# Reading a minibinder's interface with a MerR-type protein

The target, an HTH MerR-type domain-containing protein from Mycobacteriaceae: MAVQTDAEDAGLAEYRLEDLARISGVSARNIRAYRERGLLDSPRRVGRSAYYGERHLDQLTAISQLLAKGFNSAHIAEFFVALRGGRDLADALGIRASDWCRPTTLVLNVDPAGDDVHTLVEFGLVHIVDGSVEVTDPALVALVDGAEDHRRLVRSMAHLARVTGPAIDHLAESAAAAVAECQLGPSDGGLPELARVVVSAGVGRALRAGAATAD

The starting minibinder, 92 residues long: SDYEGLYKDVDLNDIAAVDARINELESLFDDSLAEMKSIFDRFVAAYDASNTISFQKSFSEFLDEYDDFMELMRIFKLINAAYEALKAAASQ

Predicted complex (target, then binder):
């Protein structure tokens, strides 16, 4: 028989770490690790003693189930930000419109003759159709749709493209050379895709690493 | 399952049929995301109220819907790949 404690009946149940571990089924070691990684809220402190509540049980339940689904610590941390209303649920789960929507066209309210627009055309980020500047990349459509100032966004993207372009060209040349060294026959039809996957993962990791050191 | 029929019951050589199925899938994604958001709001309310039983139940329902959404995603990717291949062949 599981008889509720007086504290649980009052709705203000508090646990020491050892009791939290027993009730949650998560080891004290793992609870401490989740604390250190920022996944679990701080306990209430009374002197040197730390007390955990029902909210911590809920967090441990979510952490355990998300880990079982294969989510990593970074995704779990973002999920808790969404829990407190700080983030869109789709973003917190890593769900992007580009994963299920065909490209849609969004028209930018910018001068198609501008140097910034021509840079973006060269980068493949926009197209000029019937005198209008159009965006088809779903991720870019989402950014533009949320932006208050299309001109400033276009200028910023063009600046980034100009600054990074030479390094991207060099990386593409290196990737192509490396893939060519691995190719042994005409049946290797996935070579551009392989290079794209590997390079995209590497750039993504490097960009995330830069953001983490700024924290 | 019902989702497997969305793939098996479409003629992947008929561009109009594939196009229509993609439009249907996009609507199902919108519905599924709305349902996930609805369940999410419920377990946020349970979380804010420290109602662990309601939280655990609602969170489990959320993960079930997430699994369904991911299956729709898998099917969409297969059908969209067929659509793009048909478009490429037609431009020859």
């Amino acid at each position: 028989m599981a008889v509720q404690t007086d504290a649980e009946d009052a709705g203000l149940a508090e646990y020491r770490l050892e009791d939290l571990a027993r009730i949650s089924g998560v080891s004290a070691r793992n609870i401490r690790a989740y604390r250190e990684r920022g996944l679990l809220d701080s306990p209430r402190r009374v002197g040197r003693s730390a007390y955990y509540g029902e909210r911590h049980l809920d967090q441990l339940t979510a952490i355990s189930q998300l880990l079982a689904k294969g989510f990593n610590s970074a995704h779990i941390a973002e999920f808790f930000v969404a829990l407190r209303g700080g983030r869109d649920l789709a973003d917190a789960l890593g769900i992007r419109a580009s994963d299920w929507c065909r490209p849609t066209t969004l028209v930018l309210n910018v001068d198609p003759a501008g140097d910034d627009v021509h840079t973006l055309v060269e980068f493949g980020l926009v197209h000029i159709v019937d005198g209008s500047v159009e965006v088809t990349d779903p991720a870019l459509v989402a950014l533009v749709d949320g932006a208050e100032d299309h001109r400033r966004l276009v200028r910023s993207m063009a600046h980034l493209a100009r600054v990074t372009g030479p390094a991207i060209d060099h990386l593409a040349e290196s990737a192509a050379a490396a893939v060519a060294e691995c190719q042994l026959g005409p049946s290797d039809g996935g070579l551009p895709e392989l290079a794209r996957v590997v390079v995209s993962a590497g750039v993504g990791r490097a960009l995330r690493a830069g953001a983490a050191t700024a924290d | 399952s019902d989702y497997e029929g969305l793939y098996k019951d479409v003629d992947l050589n008929d561009i109009a049929a594939v196009d229509a199925r993609i439009n249907e899938l996009e609507s199902l994604f919108d519905d599924s995301l709305a349902e996930m958001k609805s369940i999410f709001d419920r377990f946020v309310a349970a979380y804010d109220a420290s109602n662990t039983i309601s939280f655990q139940k609602s969170f489990s329902e959320f993960l079930d819907e997430y699994d369904d959404f991911m299956e729709l995603m898998r099917i969409f990717k297969l059908i969209n790949a067929a659509y793009e291949a048909l478009k490429a062949a037609a431009s020859q």

The binder lays its second and third helices across a largely helical site. In the middle is a hydrophobic patch that includes target F79, L83 and L89. To one side lie the polar target residues E54, R55 and D58, and to the other, target I95, W100 and R102.

All structures and binding effects here are computed rather than measured, and may be mistaken. Each step mutates the working design, meaning the best so far, and is compared with it.

## The two flanks and the middle

Problem: Should we expect S50->E to leave binding intact, or change it?

Solution: Leave it intact, by prediction. In the loop between the binder's helices, S50 only grazes target E54 and R55, whereas glutamate forms a salt bridge with that arginine. Exposed ion pairs compete with water, which may be why this one adds little. The mutation is not kept.

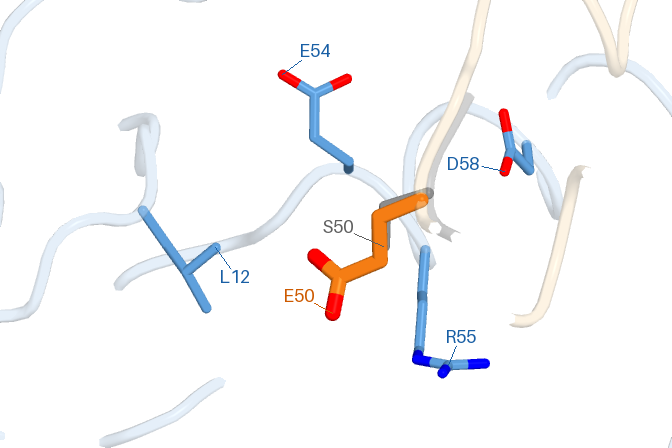
S50->E, with the old side chain in gray, the new one in orange, and target L12, E54, R55 and D58 in blue. Dashes in these pictures mark polar contacts in a single prediction; only those that persist from model to model count as bonds in the text.

Problem: Is the F76->Y variant likely to gain or lose affinity?

Solution: Likely neither; predicted affinity holds. Either ring on the third helix rests against target D99 and W100, and tyrosine's hydroxyl adds a hydrogen bond to the backbone of that tryptophan. The bond may merely repay the cost of taking the hydroxyl out of water. F76 stays.

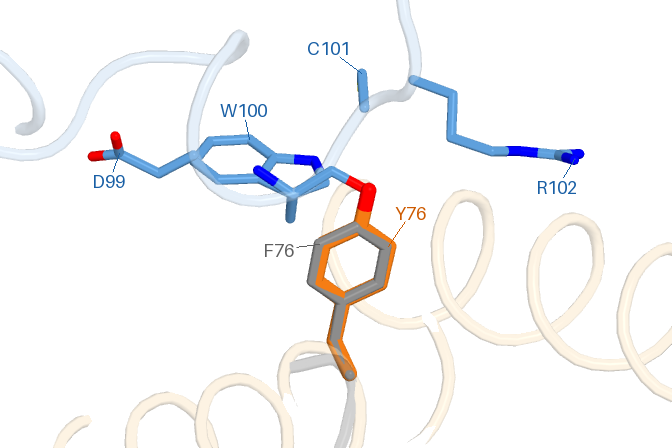
F76->Y beside target D99, W100 and R102, with the old binder laid onto the new pose.

Problem: After F69->H, how well does this binder bind?

Solution: Less well than before, the prediction says. Binder F69 lies against target I95 and W100, and the smaller, more polar histidine plausibly suits these greasy neighbors poorly. The variant cannot be placed reliably on the target, so its contacts are unknown. We keep F69.

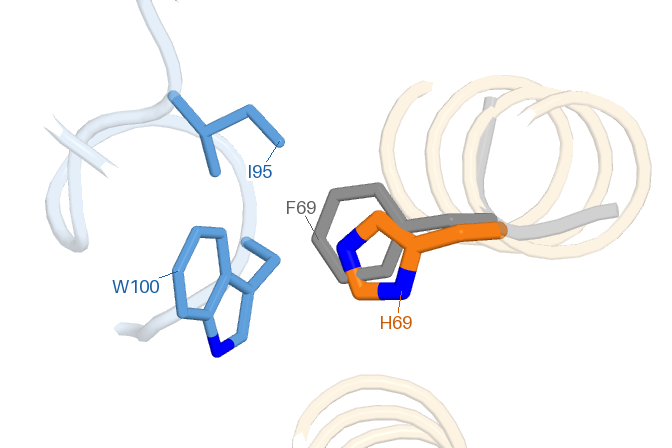
F69->H near target I95 and W100, with the variant laid onto the earlier design's pose.

Problem: Should F29->M, F59->H, F62->D and Y66->L together change binding?

Solution: Yes, and the predicted change is much for the worse. Binder F29 meets target W100, while binder F59, F62 and Y66 cover a surface including target L66, F71, F79 and L89. Without these residues, no dependable binding arrangement emerges. Burying aspartate's charge could be especially costly, but no single mutation can take the blame. None is kept.

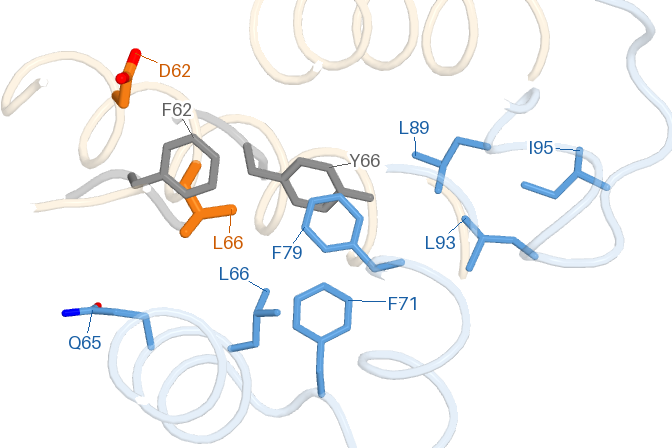
Y66->L and F62->D among target L66, F71, F79, L89 and L93.

## Around target W100 and the opposite edge

Problem: Assess whether F29->L is likely to gain or lose affinity for the target.

Solution: It is predicted to gain. Leucine on the second helix touches target W100, as phenylalanine does, and may fit beside it more comfortably. Binder D30 gains a hydrogen bond to target W100, and binder Q56 to target D58, although binder Y66, F76 and Y83 lose some packing. L29 enters the working design.

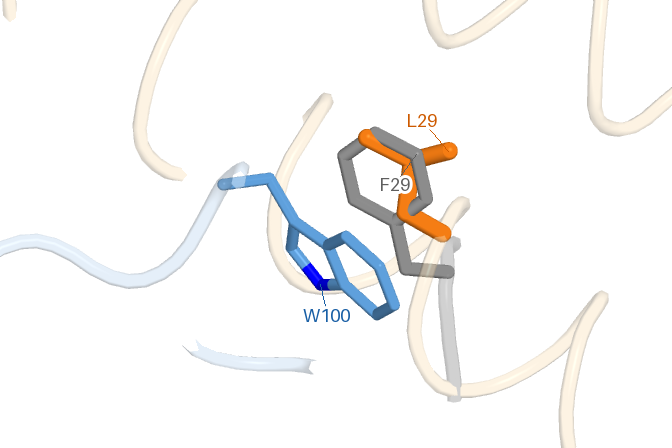
F29->L next to target W100.

Problem: How does the binder fare after L29->F, M36->V, Y47->I and M73->E?

Solution: It is expected to bind far less well, and no trustworthy complex is found. Beforehand, binder L29 and M73 touch target W100, and binder M36 skims the hydrophobic patch. Binder Y47 leans on target R55, Q59 and L83 and hydrogen-bonds to target D41 and Q59. Losing tyrosine's reach, or putting a charge beside the tryptophan, could each hurt, but the effects cannot be separated. All four are dropped.

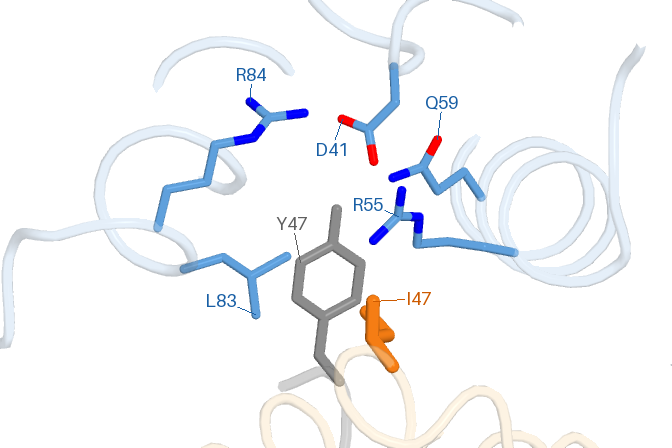
Y47->I with target D41, R55, Q59, L83 and R84.

Problem: Do you expect E26->S to leave binding as it is?

Solution: No, predicted binding improves. Binder E26 touches target W100 and holds target R102 by a salt bridge and a hydrogen bond to its backbone. Serine trades these for a hydrogen bond to the backbone of target W100. A short side chain may cost less to immobilize, though the contacts alone do not explain the gain. S26 is carried forward.

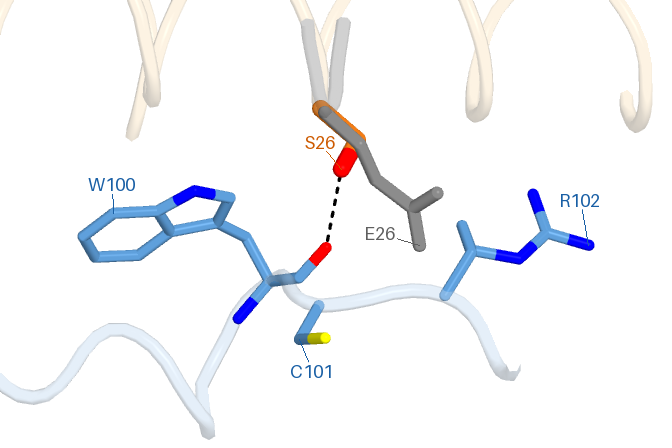
E26->S beside target W100, C101 and R102.

Problem: Is a variant with N23->D and F76->M likely to gain or lose affinity?

Solution: It is predicted to lose. Binder position 23 exchanges a hydrogen bond with target R102 for a salt bridge, and methionine at 76 still meets target W100. Perhaps a flexible chain replaces a flat ring poorly, but either mutation could be responsible. Neither is kept.

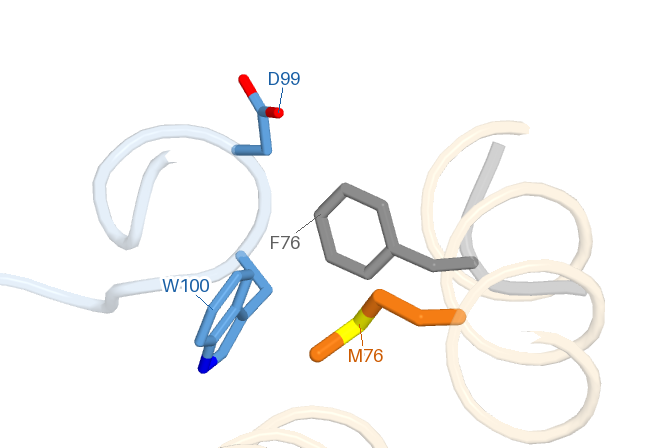
F76->M against target D99 and W100.

Problem: After Q56->N and M73->H, how well does the binder bind?

Solution: About as well as before, as modelled. The shorter amide at binder position 56 keeps its hydrogen bond to target D58. Histidine at 73 only brushes target D99 and W100, where methionine packs closely, suggesting some latitude at this position. The working design is unchanged.

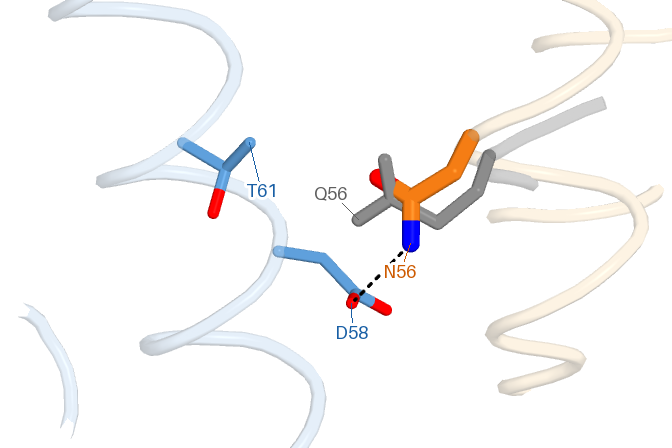
Q56->N near target D58 and T61.

Problem: Should I22->L with S50->E leave binding intact, or change it?

Solution: Change it, and by prediction for the better. Leucine preserves binder position 22's contact with target R102, which binder F76 now also reaches. Binder position 50 goes from a hydrogen bond to a salt bridge with target R55, while binder Y47 and Q56 lose hydrogen bonds to target D41 and D58, respectively. S50->E alone is neutral in the starting design, so leucine or the combination may matter, but leucine is never tested alone. Both are kept.

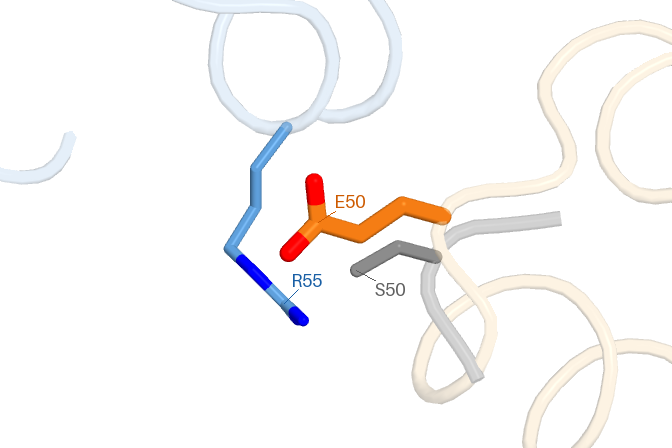
S50->E facing target R55.

## The central patch and its borders

Problem: Assess whether D30->N, F43->V, T52->S and F59->L together raise or lower affinity.

Solution: They raise the computed affinity. Binder N30 retains the hydrogen bond to target W100, and binder S52 keeps the bond to target E54 but lets go of target D58. Valine at 43 scarcely reaches target L83, whereas phenylalanine covers both it and target F79. Leucine at 59 stays on target A62, Q65 and F79, exchanging target L66 for T61.

Meanwhile, binder F55 settles onto target A62 and L83. Smaller neighbors may give its ring room, although this step isolates no cause. All four join the working design.

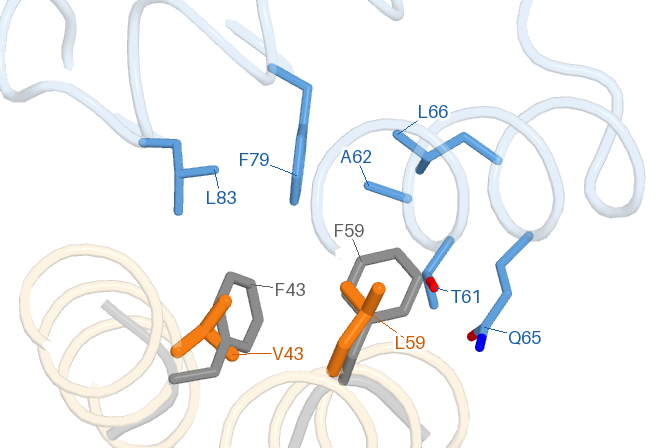
F59->L and F43->V with target T61, A62, Q65, L66, F79 and L83.

Problem: Where does binding stand after L29->I and S52->T?

Solution: About where it was, by prediction. Isoleucine, with leucine's size and greasiness, still meets target W100. Threonine replaces serine's hydrogen bond to target E54 with packing against target E54 and L57. Both mutations are conservative, and neither is adopted.

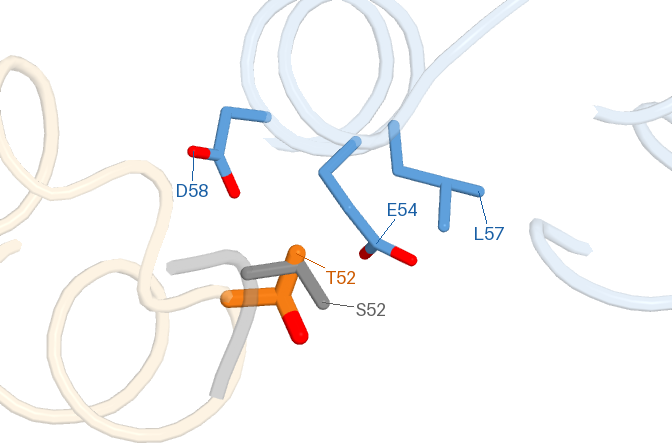
S52->T beside target E54, L57 and D58.

Problem: Should we expect the reversal N30->D to alter binding?

Solution: No, modelled binding stays intact. Both side chains hydrogen-bond to target W100, and both offer an accepting oxygen, so charge seems unimportant here. This argues against D30->N driving the earlier gain. N30 stays.

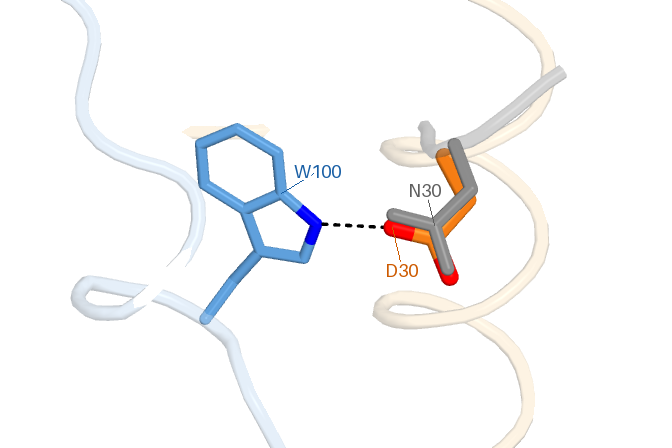
N30->D next to target W100.

Problem: Is L63->R likely to gain or lose affinity?

Solution: A loss is predicted. Binder L63 lies along target Q65 and K69. Arginine keeps those contacts and adds a hydrogen bond to the glutamine, but brings its positive charge close to the lysine. Repulsion plausibly outweighs the new bond, and we keep L63.

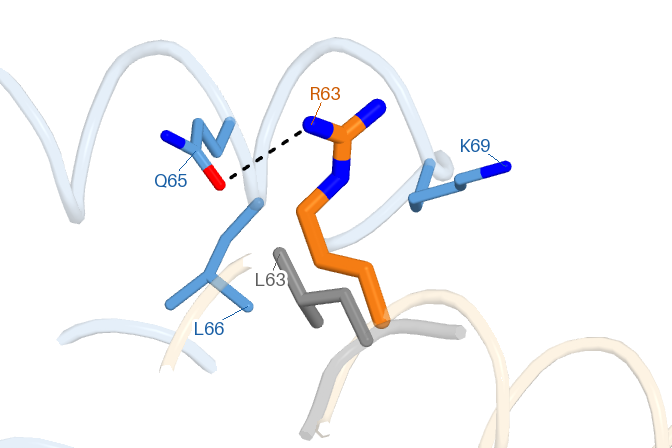
L63->R near target Q65, L66 and K69.

Problem: After S52->T alone, how well does this binder bind?

Solution: It is expected to bind about as well as before. Packing against target E54 and L57 again replaces the hydrogen bond, apparently an even trade, so S52 stays. With the reversals at binder positions 30 and 52 both neutral, the earlier gain more likely involves F43->V, F59->L or both.

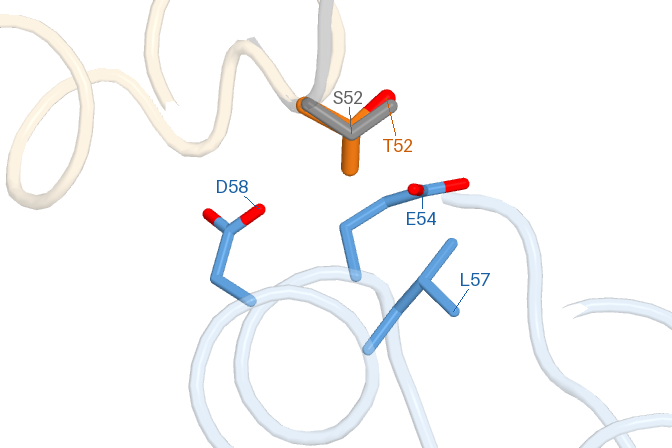
S52->T with target E54, L57 and D58, the old binder laid onto the new pose.

Problem: Will F55->N leave binding intact, or change it?

Solution: Change it, with a predicted turn for the worse. Binder F55 spans target D58, A62 and L83, while asparagine hardly reaches even the aspartate. Binder I53 picks up those partners, but binder Y47 loses contacts with target R55, D58 and Q59. A small polar group seems unable to fill the ring's place without disturbing its neighbors. F55 remains.

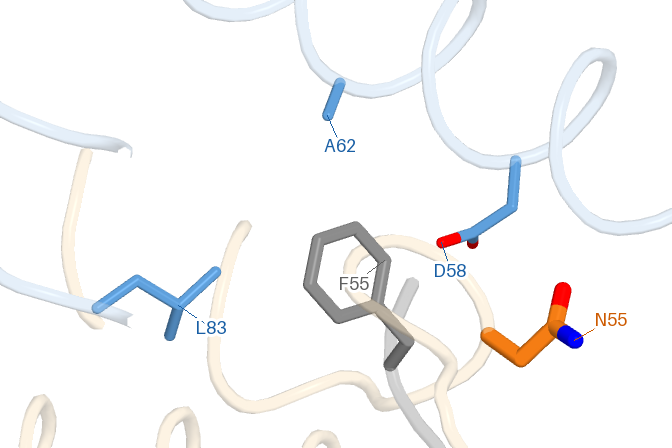
F55->N among target D58, A62 and L83.

## The interface as a whole

The best design in the series ranks far above the start in predicted binding, and its interface is modelled with confidence. It carries I22->L, E26->S, F29->L, D30->N, F43->V, S50->E, T52->S and F59->L.

Its sequence: SDYEGLYKDVDLNDIAAVDARLNELSSLLNDSLAEMKSIFDRVVAAYDAENSISFQKSLSEFLDEYDDFMELMRIFKLINAAYEALKAAASQ

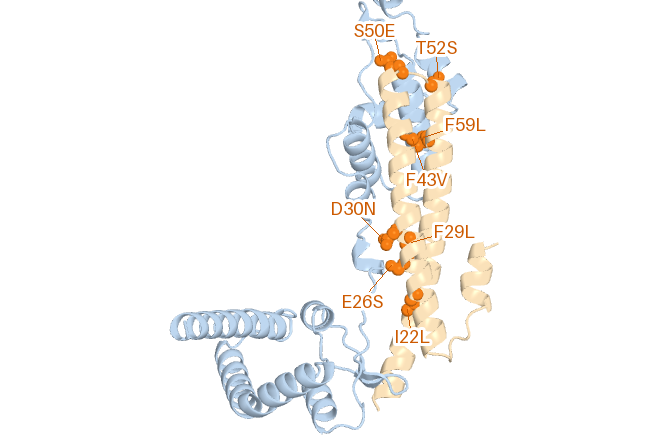
The whole final complex, with the target pale blue, the binder pale orange, and side chains that differ from the start as orange spheres.

So what does this target want? The predictions favor a hydrophobic face that mixes rings with smaller aliphatic side chains. Binder F40, Y47, F55, F62 and Y66 cover the central patch and its borders, and binder F69 meets target I95 and W100. Single mutations support F55 and F69 most directly; the others rest on contacts or grouped changes. Bulk is not always preferred, since leucine is favored over phenylalanine at binder position 29, and V43 and L59 arrive together in a better variant.

At the edges, the predictions favor a short serine at binder position 26, bonded to the target backbone. Binder D19, L22, N23 and F76 surround target R102, and binder E50 pairs with target R55. Binder position 30 accepts asparagine or aspartate, and position 52 serine or threonine.

They disfavor polar replacements for binder F55 and F69, stripping several rings while adding charge to the hydrophobic face, and a positive charge beside target K69. An added hydrogen bond or salt bridge is not by itself a reason to expect tighter binding.